# Side-chain choices in a minibinder for dephospho-CoA kinase

The target, dephospho-CoA kinase from Sebaldella: MVLGITGGIATGKTAVSNILQEMGFDIIDMDIISREVIKLPEIIEMLTKEFGTDILNNGGIDRKKLRNAVFDSREKVDRLDSIMHPAIIKISKEKIKELKDMKKKLIVVVIPLLFEVNLEYLADKILLVAASREKQTERIIKRDNTNRTDAENIINSQMSLDEKRKKSDYIIENNGNLSELRRKVLEFLNNLNYTGENI

The starting binder, 74 residues long: MEKFIRLIEEAARDDELARKLIWEFFTTFDLSDFSPEEQEQLQEAMRKAHERYRKEGDEKAAATIERLAYLLKR

Co-folded model of the target and the binder:
């Protein structure tokens, strides 16, 4: 089974994926894949052909120069997207296939913006790491050294966790400490077994 | 920076452009790709755009500006 993991701002998605990794599950992290893709020789060649050699530094993509070239117009954004998006998806699918060929029962894919960029199709089931609005607010204030009004504005600006809860197959509410979160991850895995789904 | 700010403002009312910018901020770019001066310019421009859209009663556009600003801090 391919399990897609997503979350919201300050819900602790990374803590859940770290717990699963510690338990011995293989984690496919799309944030990591995206950073690797721009270093691939084929991708560098495609980007250079599209945006010119001025985007290079020491044979690799200089992200600041690429930014300046791309954010010149909508057409340039479209061209970058046409290169980067398919490449990231292709490599993600290849990694999923590798784990399926190894007969892994549970394949975890961490997709931070799963709903926002319409990546539901990559997963058989979706796990949402959620939190109460109060916990999100507290965590944002501490992390960003900001005030409650700013934290609430950021939360309000995103696709609501309630909407994401409705679209997800499973939910872990991360409102406590790490020990409580670990217990909830264990309960989630046990419930998969008790519902007859293999992990 | 002026052209980039204009694209962000355009994306506030263009769901397809907003989705592409959201993806690119998630995958290709982040705040470290901007100098401190550029970060300040961008934050000020986004704050002004957010206030303008709220004043106009366009809460969806205001929310999109806030989302893009947050993704840069990822």
């Amino acid at each position: 089974m391919v399990l897609g993991i997503t979350g919201g701002i300050a819900t602790g998605k990374t803590a859940v994926s770290n717990i699963l990794q510690e338990m011995g599950f293989d984690i496919i992290d799309m944030d990591i894949i995206s950073r690797e893709v721009i270093k691939l020789p084929e991708i560098i060649e495609m980007l250079t052909k599209e945006f010119g050699t001025d985007i290079l530094n020491n044979g690799g993509i200089d992200r600041k120069k690429l930014r300046n070239a791309v954010f010149d117009s909508r057409e340039k954004v479209d061209r970058l997207d046409s290169i980067m998006h398919p490449a990231i998806i292709k490599i993600s699918k290849e990694k999923i296939k590798e784990l399926k060929d190894m007969k892994k029962k549970l394949i975890v894919v961490v997709i931070p913006l799963l709903f926002e960029v319409n990546l539901e199709y990559l997963a058989d089931k979706i796990l949402l790491v959620a939190a109460s609005r109060e916990k999100q607010t507290e965590r944002i204030i501490k992390r960003d050294n900001t005030n409650r009004t700013d934290a609430e504005n950021i939360i309000n600006s995103q696709m609501s966790l309630d909407e994401k809860r409705k679209k997800s197959d499973y939910i872990i509410e991360n409102n406590g400490n790490l020990s409580e979160l670990r217990r909830k991850v264990l309960e989630f895995l046990n419930n998969l077994n008790y519902t007859g789904e293999n992990i | 920076m002026e052209k980039f700010i204009r694209l962000i403002e355009e994306a506030a009312r263009d769901d397809e452009l907003a989705r592409k910018l959201i993806w690119e901020f998630f995958t290709t770019f982040d705040l470290s790709d901007f100098s401190p001066e550029e970060q300040e310019q961008l934050q000020e421009a986004m704050r002004k755009a957010h206030e303008r859209y709220r004043k106009e009663g366009d809460e969806k556009a205001a929310a999109t500006i806030e989302r893009l600003a947050y993704l840069l801090k990822r």

The binder's helices 1 and 2 and the following loop lay against a target surface that mixed hydrophobic residues (Phe71, Leu80, Leu113, Val117) with charged ones (Arg63, Arg67, Arg74, Asp81). Helix 4 reached the target's Ile9, Ile154 and Ser157.

Every complex here was modeled, and every binding outcome is a prediction drawn from those models, not a measurement. Each design applied one or two swaps to the best binder so far, called the incumbent.

## Helices 1 and 2 and the adjoining loop

Design 1, p.Phe4Asp + p.Glu16Asp, left predicted affinity about level. In helix 1, Asp4 still lay against the target's Phe71, as the ring had. In helix 2, Asp16 kept the salt bridge to target Arg74 but sat near the like-charged target Asp78. The starting binder remained the incumbent.

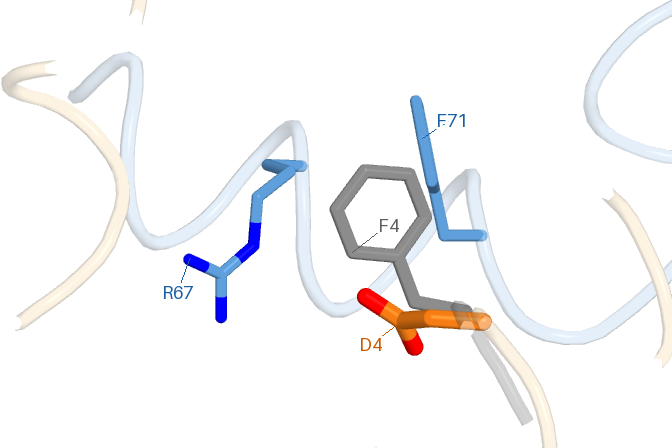
The p.Phe4Asp swap beside target Arg67 and Phe71, with the old side chain gray, the new one orange and target residues blue. In every panel, a dashed line is a polar contact in that particular model; the description keeps to bonds found in a majority of the models.

With p.Thr28Gln, design 2 was neither favored nor disfavored. Thr28 in helix 2 had only grazed the target, whereas Gln28 hydrogen-bonded to the backbone of target Ser34 and, through its own backbone, to target Arg63. Packing lost at binder positions 23 and 27 may have offset this, and the swap was dropped.

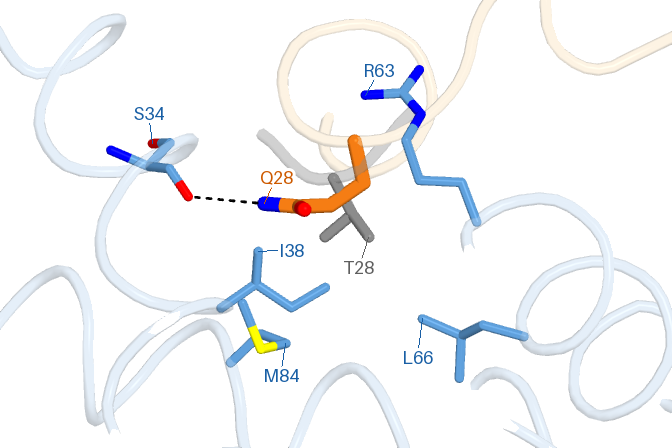
The p.Thr28Gln swap among target Ser34, Ile38, Arg63, Leu66 and Met84.

Design 3 carried p.Phe26Trp, and predicted affinity was higher. Phe26 in helix 2 had rested on the target's Asp31, Pro112 and Leu113. Tryptophan kept the last two, reached target Met30, Val117 and Leu119, and hydrogen-bonded to Asp31. An indole offers a broad nonpolar face and an NH donor, which probably suited this hydrophobic pocket with an acid at its edge. This design became the incumbent.

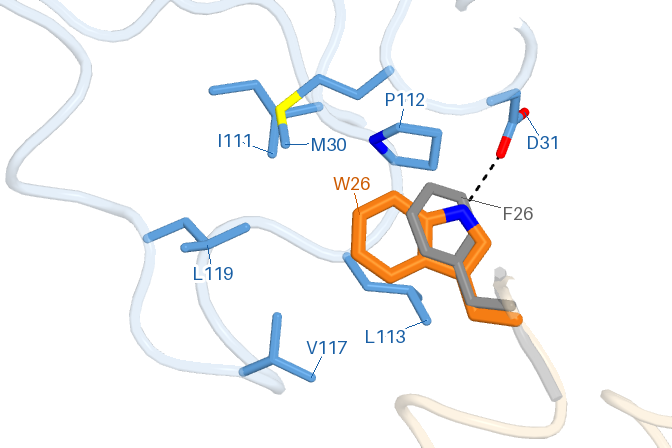
The p.Phe26Trp swap with target Met30, Asp31, Pro112, Leu113, Val117 and Leu119.

The pair p.Trp26Met + p.Phe29Lys in design 4 was strongly disfavored by the calculation. Met26 retained only target Pro112 and Leu113. In the loop, Phe29 had nestled among target Leu66, Arg67, Phe71 and Leu80; lysine traded these for a salt bridge to target Asp31, near the like-charged target Arg35. Losing two aromatic anchors was the likely cost, though their shares could not be separated.

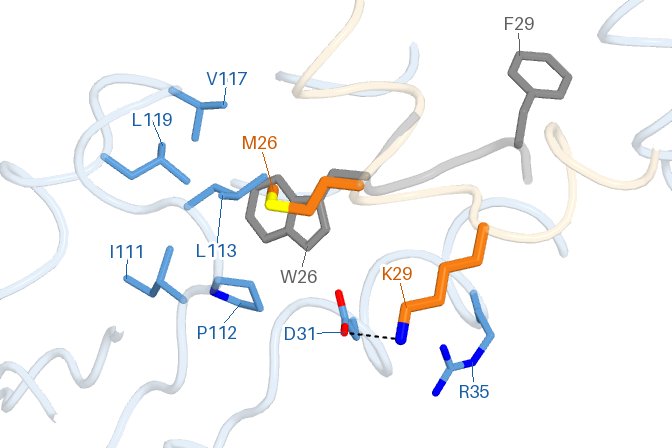
The p.Trp26Met + p.Phe29Lys swaps near target Asp31, Arg35, Pro112 and Leu113.

## The loop and helices 3 and 4

For design 5, p.Phe34His + p.Arg67Asn, predicted affinity was lower. His34 in the loop still leaned on target Arg67 and added a hydrogen bond to it. In helix 4, the binder's own Arg67 had bonded to the backbone of target Ser157, which the shorter asparagine hardly reached. Either swap could have been responsible.

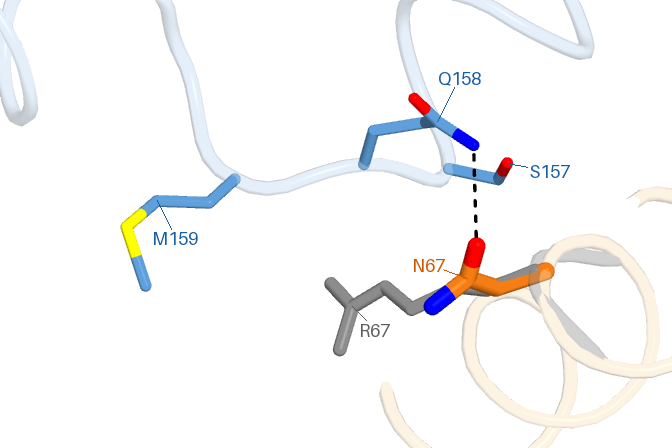
The p.Arg67Asn swap beside target Ser157, Gln158 and Met159.

Design 6, p.Arg54Lys, made no appreciable difference to the prediction and was not kept. Neither side chain held a lasting target contact from this helix 3 position.

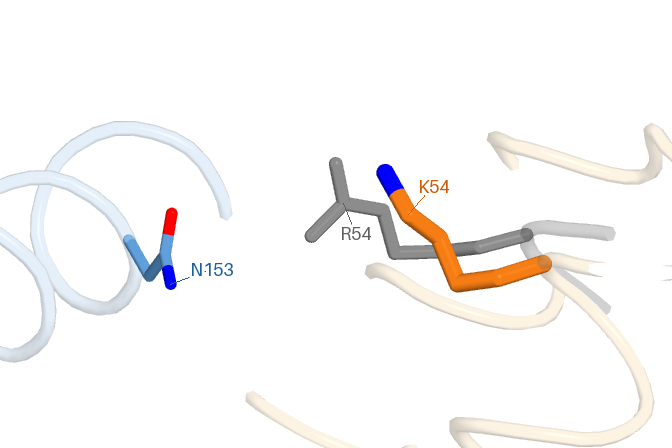
The p.Arg54Lys swap with target Asn153.

Predicted affinity also held steady under p.Lys55Glu in design 7. The binder's Glu38 lost a salt bridge to target Lys64, but position 55 itself stayed clear of the target, which probably let it tolerate a charge reversal. The incumbent stood.

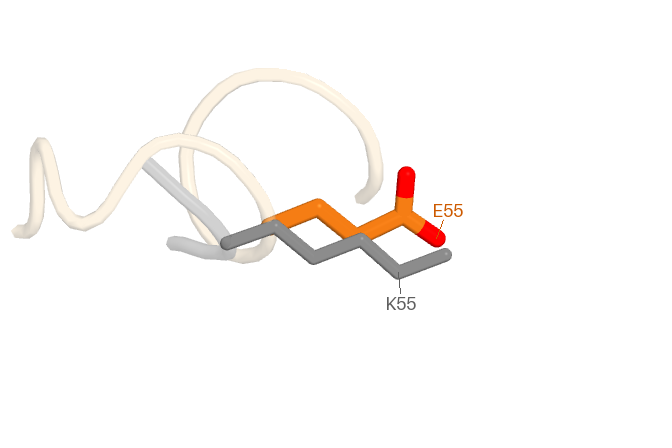
The p.Lys55Glu swap, with no target residue near enough to draw.

Design 8 introduced p.Phe34Ala, which the calculation disfavored. Phenylalanine had lain against target Arg67, and alanine scarcely touched it. Aromatic rings pair well with arginine's flat, charged group, so this lone swap suggested that the ring was useful.

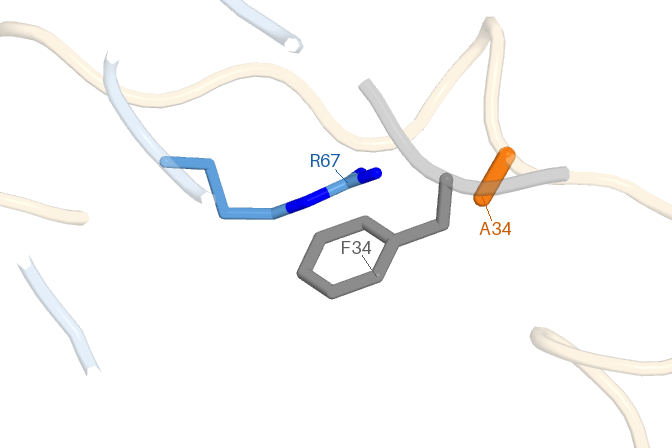
The p.Phe34Ala swap beside target Arg67.

## The contact faces of helices 2 and 4

In design 9, p.Arg19Tyr + p.Glu24Arg lowered predicted affinity. Position 19 shifted from target Val117 to Glu116. Arg24 replaced a like-charge approach to target Asp81 with a salt bridge, but gave up glutamate's hydrogen bond to target His85. The binder's Trp23 also lost target His85 and Ile88, so disturbed packing along helix 2 may have outweighed the better charge match.

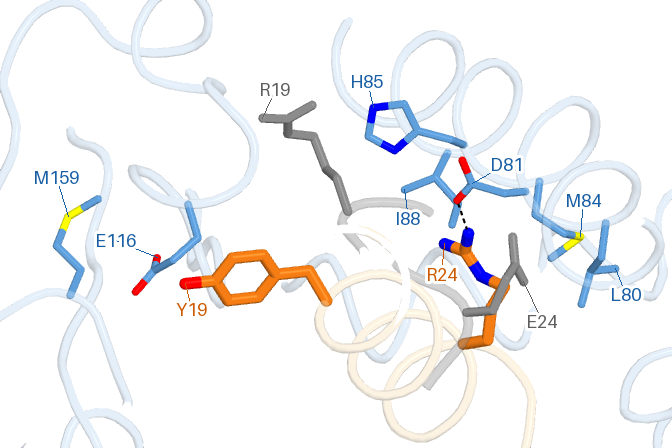
The p.Arg19Tyr + p.Glu24Arg swaps near target Leu80, Asp81, His85 and Glu116.

Design 10, p.Tyr70His, came out roughly even in predicted affinity and was set aside. Histidine lost the hydrogen bond from helix 4 to target Arg143 but still covered target Ile9 and Ile154, suggesting that the bond mattered little.

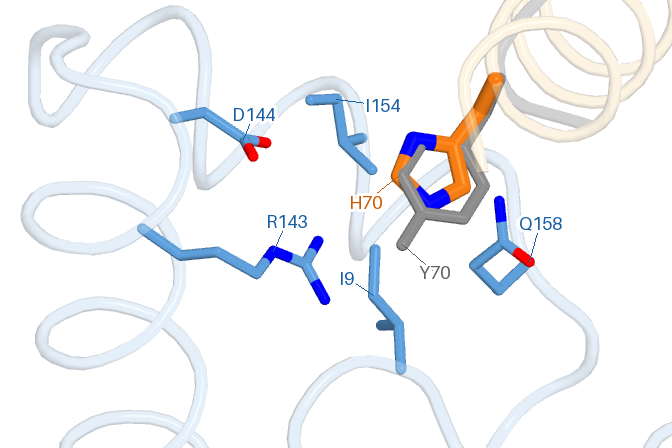
The p.Tyr70His swap with target Ile9, Arg143 and Ile154.

Next came p.Phe4Leu + p.Arg67Phe, and the calculation favored this design, number 11. Leu4 preserved the contact with target Phe71. Phe67 exchanged arginine's backbone hydrogen bond for packing against target Glu116, Ser157 and Gln158, while the binder's Glu66 and Leu71 gained target Ile154 and Leu113, respectively. A closer fit of helix 4 was a plausible cause, although neither swap was tested alone. Both passed into the new incumbent.

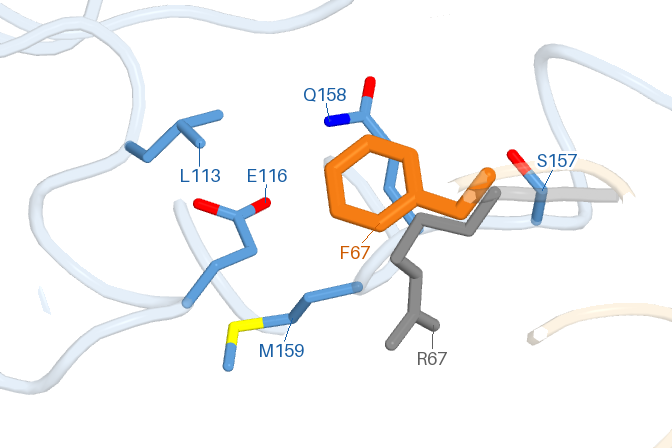
The p.Arg67Phe swap among target Leu113, Glu116, Ser157 and Gln158.

Design 12 combined p.Thr28Phe + p.Phe29Ser and had lower predicted affinity. Phe28 took over target Leu66, Arg67 and Leu80 from the old Phe29, but Ser29 only brushed target Phe71. A ring placed one residue earlier apparently could not fully replace the original.

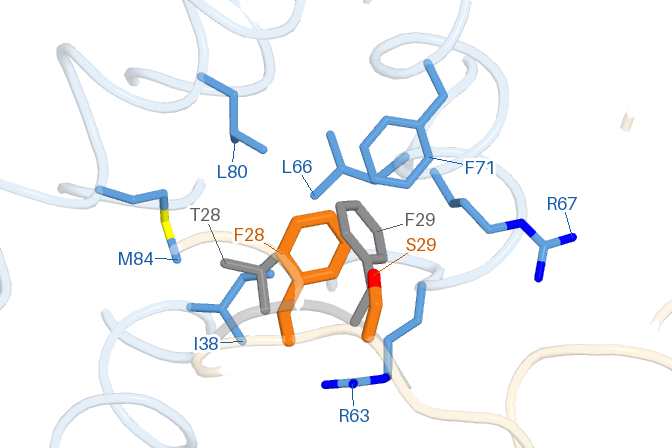
The p.Thr28Phe + p.Phe29Ser swaps near target Leu66, Arg67, Phe71 and Leu80.

With p.Leu21Glu + p.Ala63Thr, design 13 was heavily disfavored. The complex could not be modeled with confidence, so its new contacts were unknown. Previously, Leu21 in helix 2 had met target Phe71 and Val77, and Ala63 in helix 4 had met target Ser157. Burying a charge on that hydrophobic patch could have been costly, but a poor fit of the branched threonine could not be excluded.

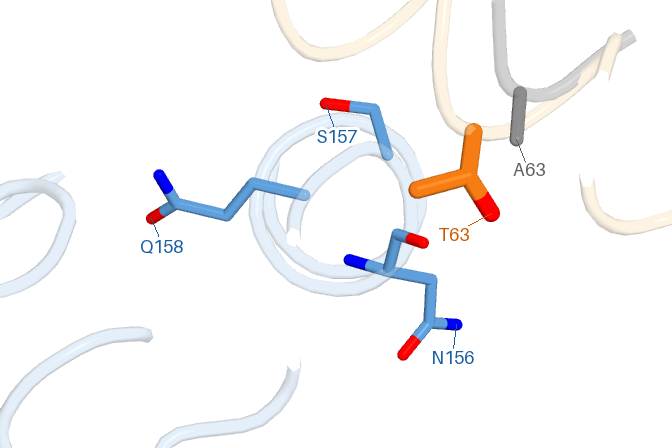
The p.Ala63Thr swap, laid onto the incumbent's pose, near target Asn156, Ser157 and Gln158.

The calculation was indifferent to design 14, p.Leu4Val + p.Ala63Asn, so the incumbent stayed. Val4 still touched target Phe71, and Asn63 still touched target Ser157. Position 63 thus had room for at least one larger residue, pointing tentatively to Glu21 in the previous design.

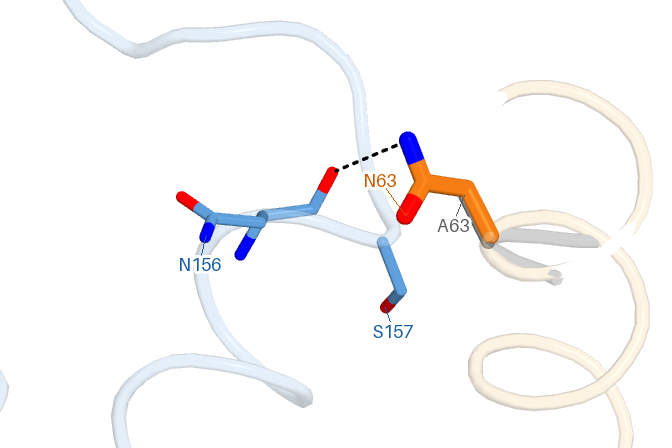
The p.Ala63Asn swap beside target Asn156 and Ser157.

Under p.Phe34Glu + p.Tyr70Leu, design 15 fell in predicted affinity. Glu34 formed a salt bridge with target Arg67 and reached target Lys64, but the neighboring binder Asp33 lost contacts with target Arg63 and Arg67. Leu70 kept target Ile154 and lost Ile9. Removing either ring may have hurt.

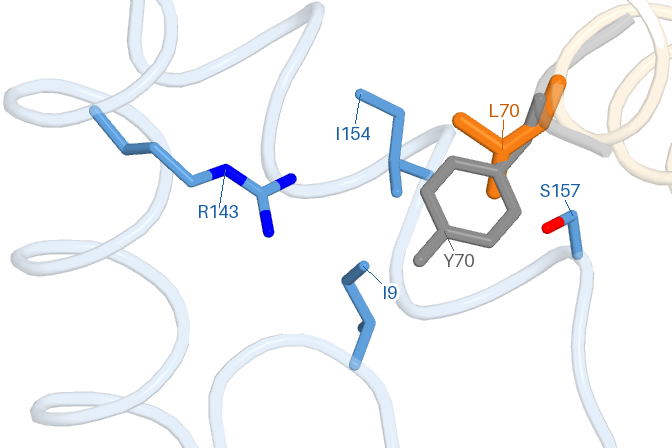
The p.Tyr70Leu swap with target Ile9, Arg143, Ile154 and Ser157.

## Helices 1 and 2 beside target Asp72, Asp81 and Ile88

Design 16 paired p.Trp23Phe + p.Glu24Leu, and predicted affinity rose. Phe23 kept target His85 and Val117 and exchanged Leu119 for Ile88. Leu24 stayed on target Leu80 without placing a negative charge beside target Asp81. Relieved repulsion and a better-fitting ring were both possible explanations, and the pair was carried forward as the incumbent.

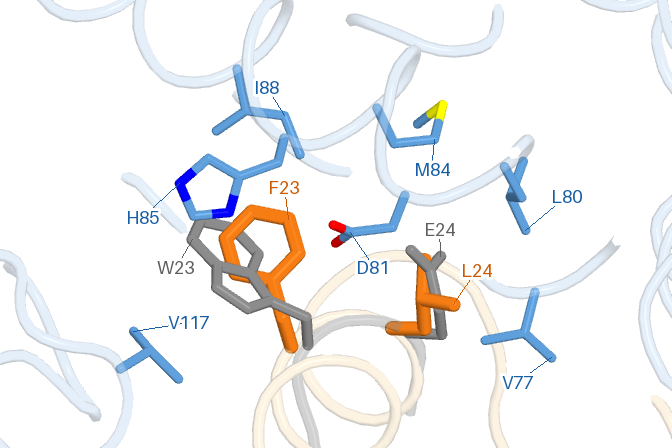
The p.Trp23Phe + p.Glu24Leu swaps near target Leu80, Asp81, His85, Ile88 and Val117.

Design 17, p.Lys3Glu, left the prediction essentially unchanged and was not adopted. Position 3 lost its salt bridge to target Asp72 but stayed in contact, while the binder's Leu4 gained a backbone hydrogen bond with target Phe71. The salt bridge seemed dispensable.

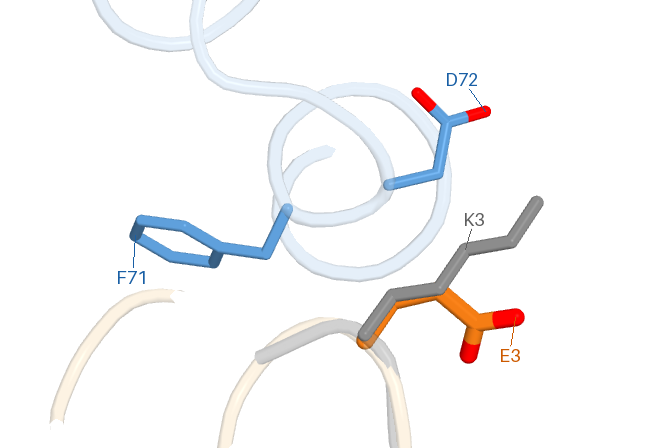
The p.Lys3Glu swap beside target Phe71 and Asp72.

Design 18 made the swap p.Thr27Lys, and predicted affinity was much lower. Lysine kept threonine's packing on target Ser34 and Ile88, and added a salt bridge to target Asp31 and hydrogen bonds to target Met30 and Ser34. Meanwhile, the binder's Trp26 lost Met30, and its Asp30 lost target Arg63. Crowding beside the tryptophan pocket was conceivable, but the contacts did not explain so large a drop.

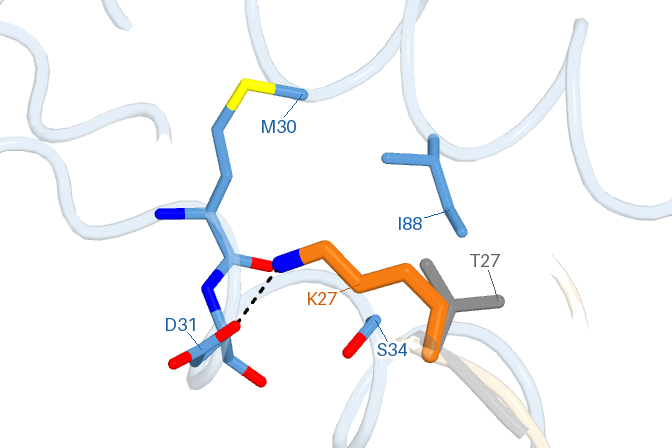
The p.Thr27Lys swap among target Met30, Asp31, Ser34 and Ile88.

## The interface as a whole

Design 16 was the best overall, with a confidently modeled interface and far higher predicted affinity than the start. It carried p.Phe4Leu + p.Trp23Phe + p.Glu24Leu + p.Phe26Trp + p.Arg67Phe.

Its sequence: MEKLIRLIEEAARDDELARKLIFLFWTTFDLSDFSPEEQEQLQEAMRKAHERYRKEGDEKAAATIEFLAYLLKR

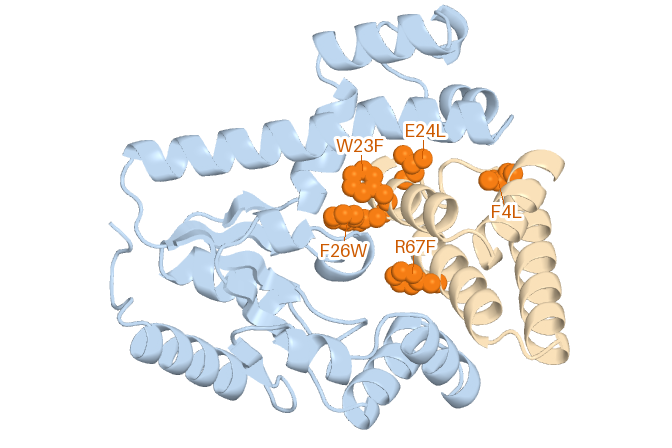
The whole final complex, with the target pale blue, the binder pale orange and side chains that differ from the start as orange spheres.

The predictions favored a binder anchored by aromatic and hydrophobic side chains. The clearest evidence was for tryptophan at 26, in the target's Pro112, Leu113 and Val117 pocket, and phenylalanine at 34, against target Arg67. Paired swaps gave less direct support to Leu21 and Phe29 around target Val77 and Phe71, Phe23 and Leu24 near target Ile88 and Leu80, Phe67 by target Ser157, and a ring at 70 over target Ile9 and Ile154. Binder positions 3, 4, 54 and 55 appeared permissive.

The calculation disfavored lysine in place of the compact Thr27, as well as designs that put a charge at 21 or removed the ring at 29 or 34. Every design with a new salt bridge from position 24, 27, 29 or 34 had lower predicted affinity, so the predictions favored preserving close packing over adding charge pairs.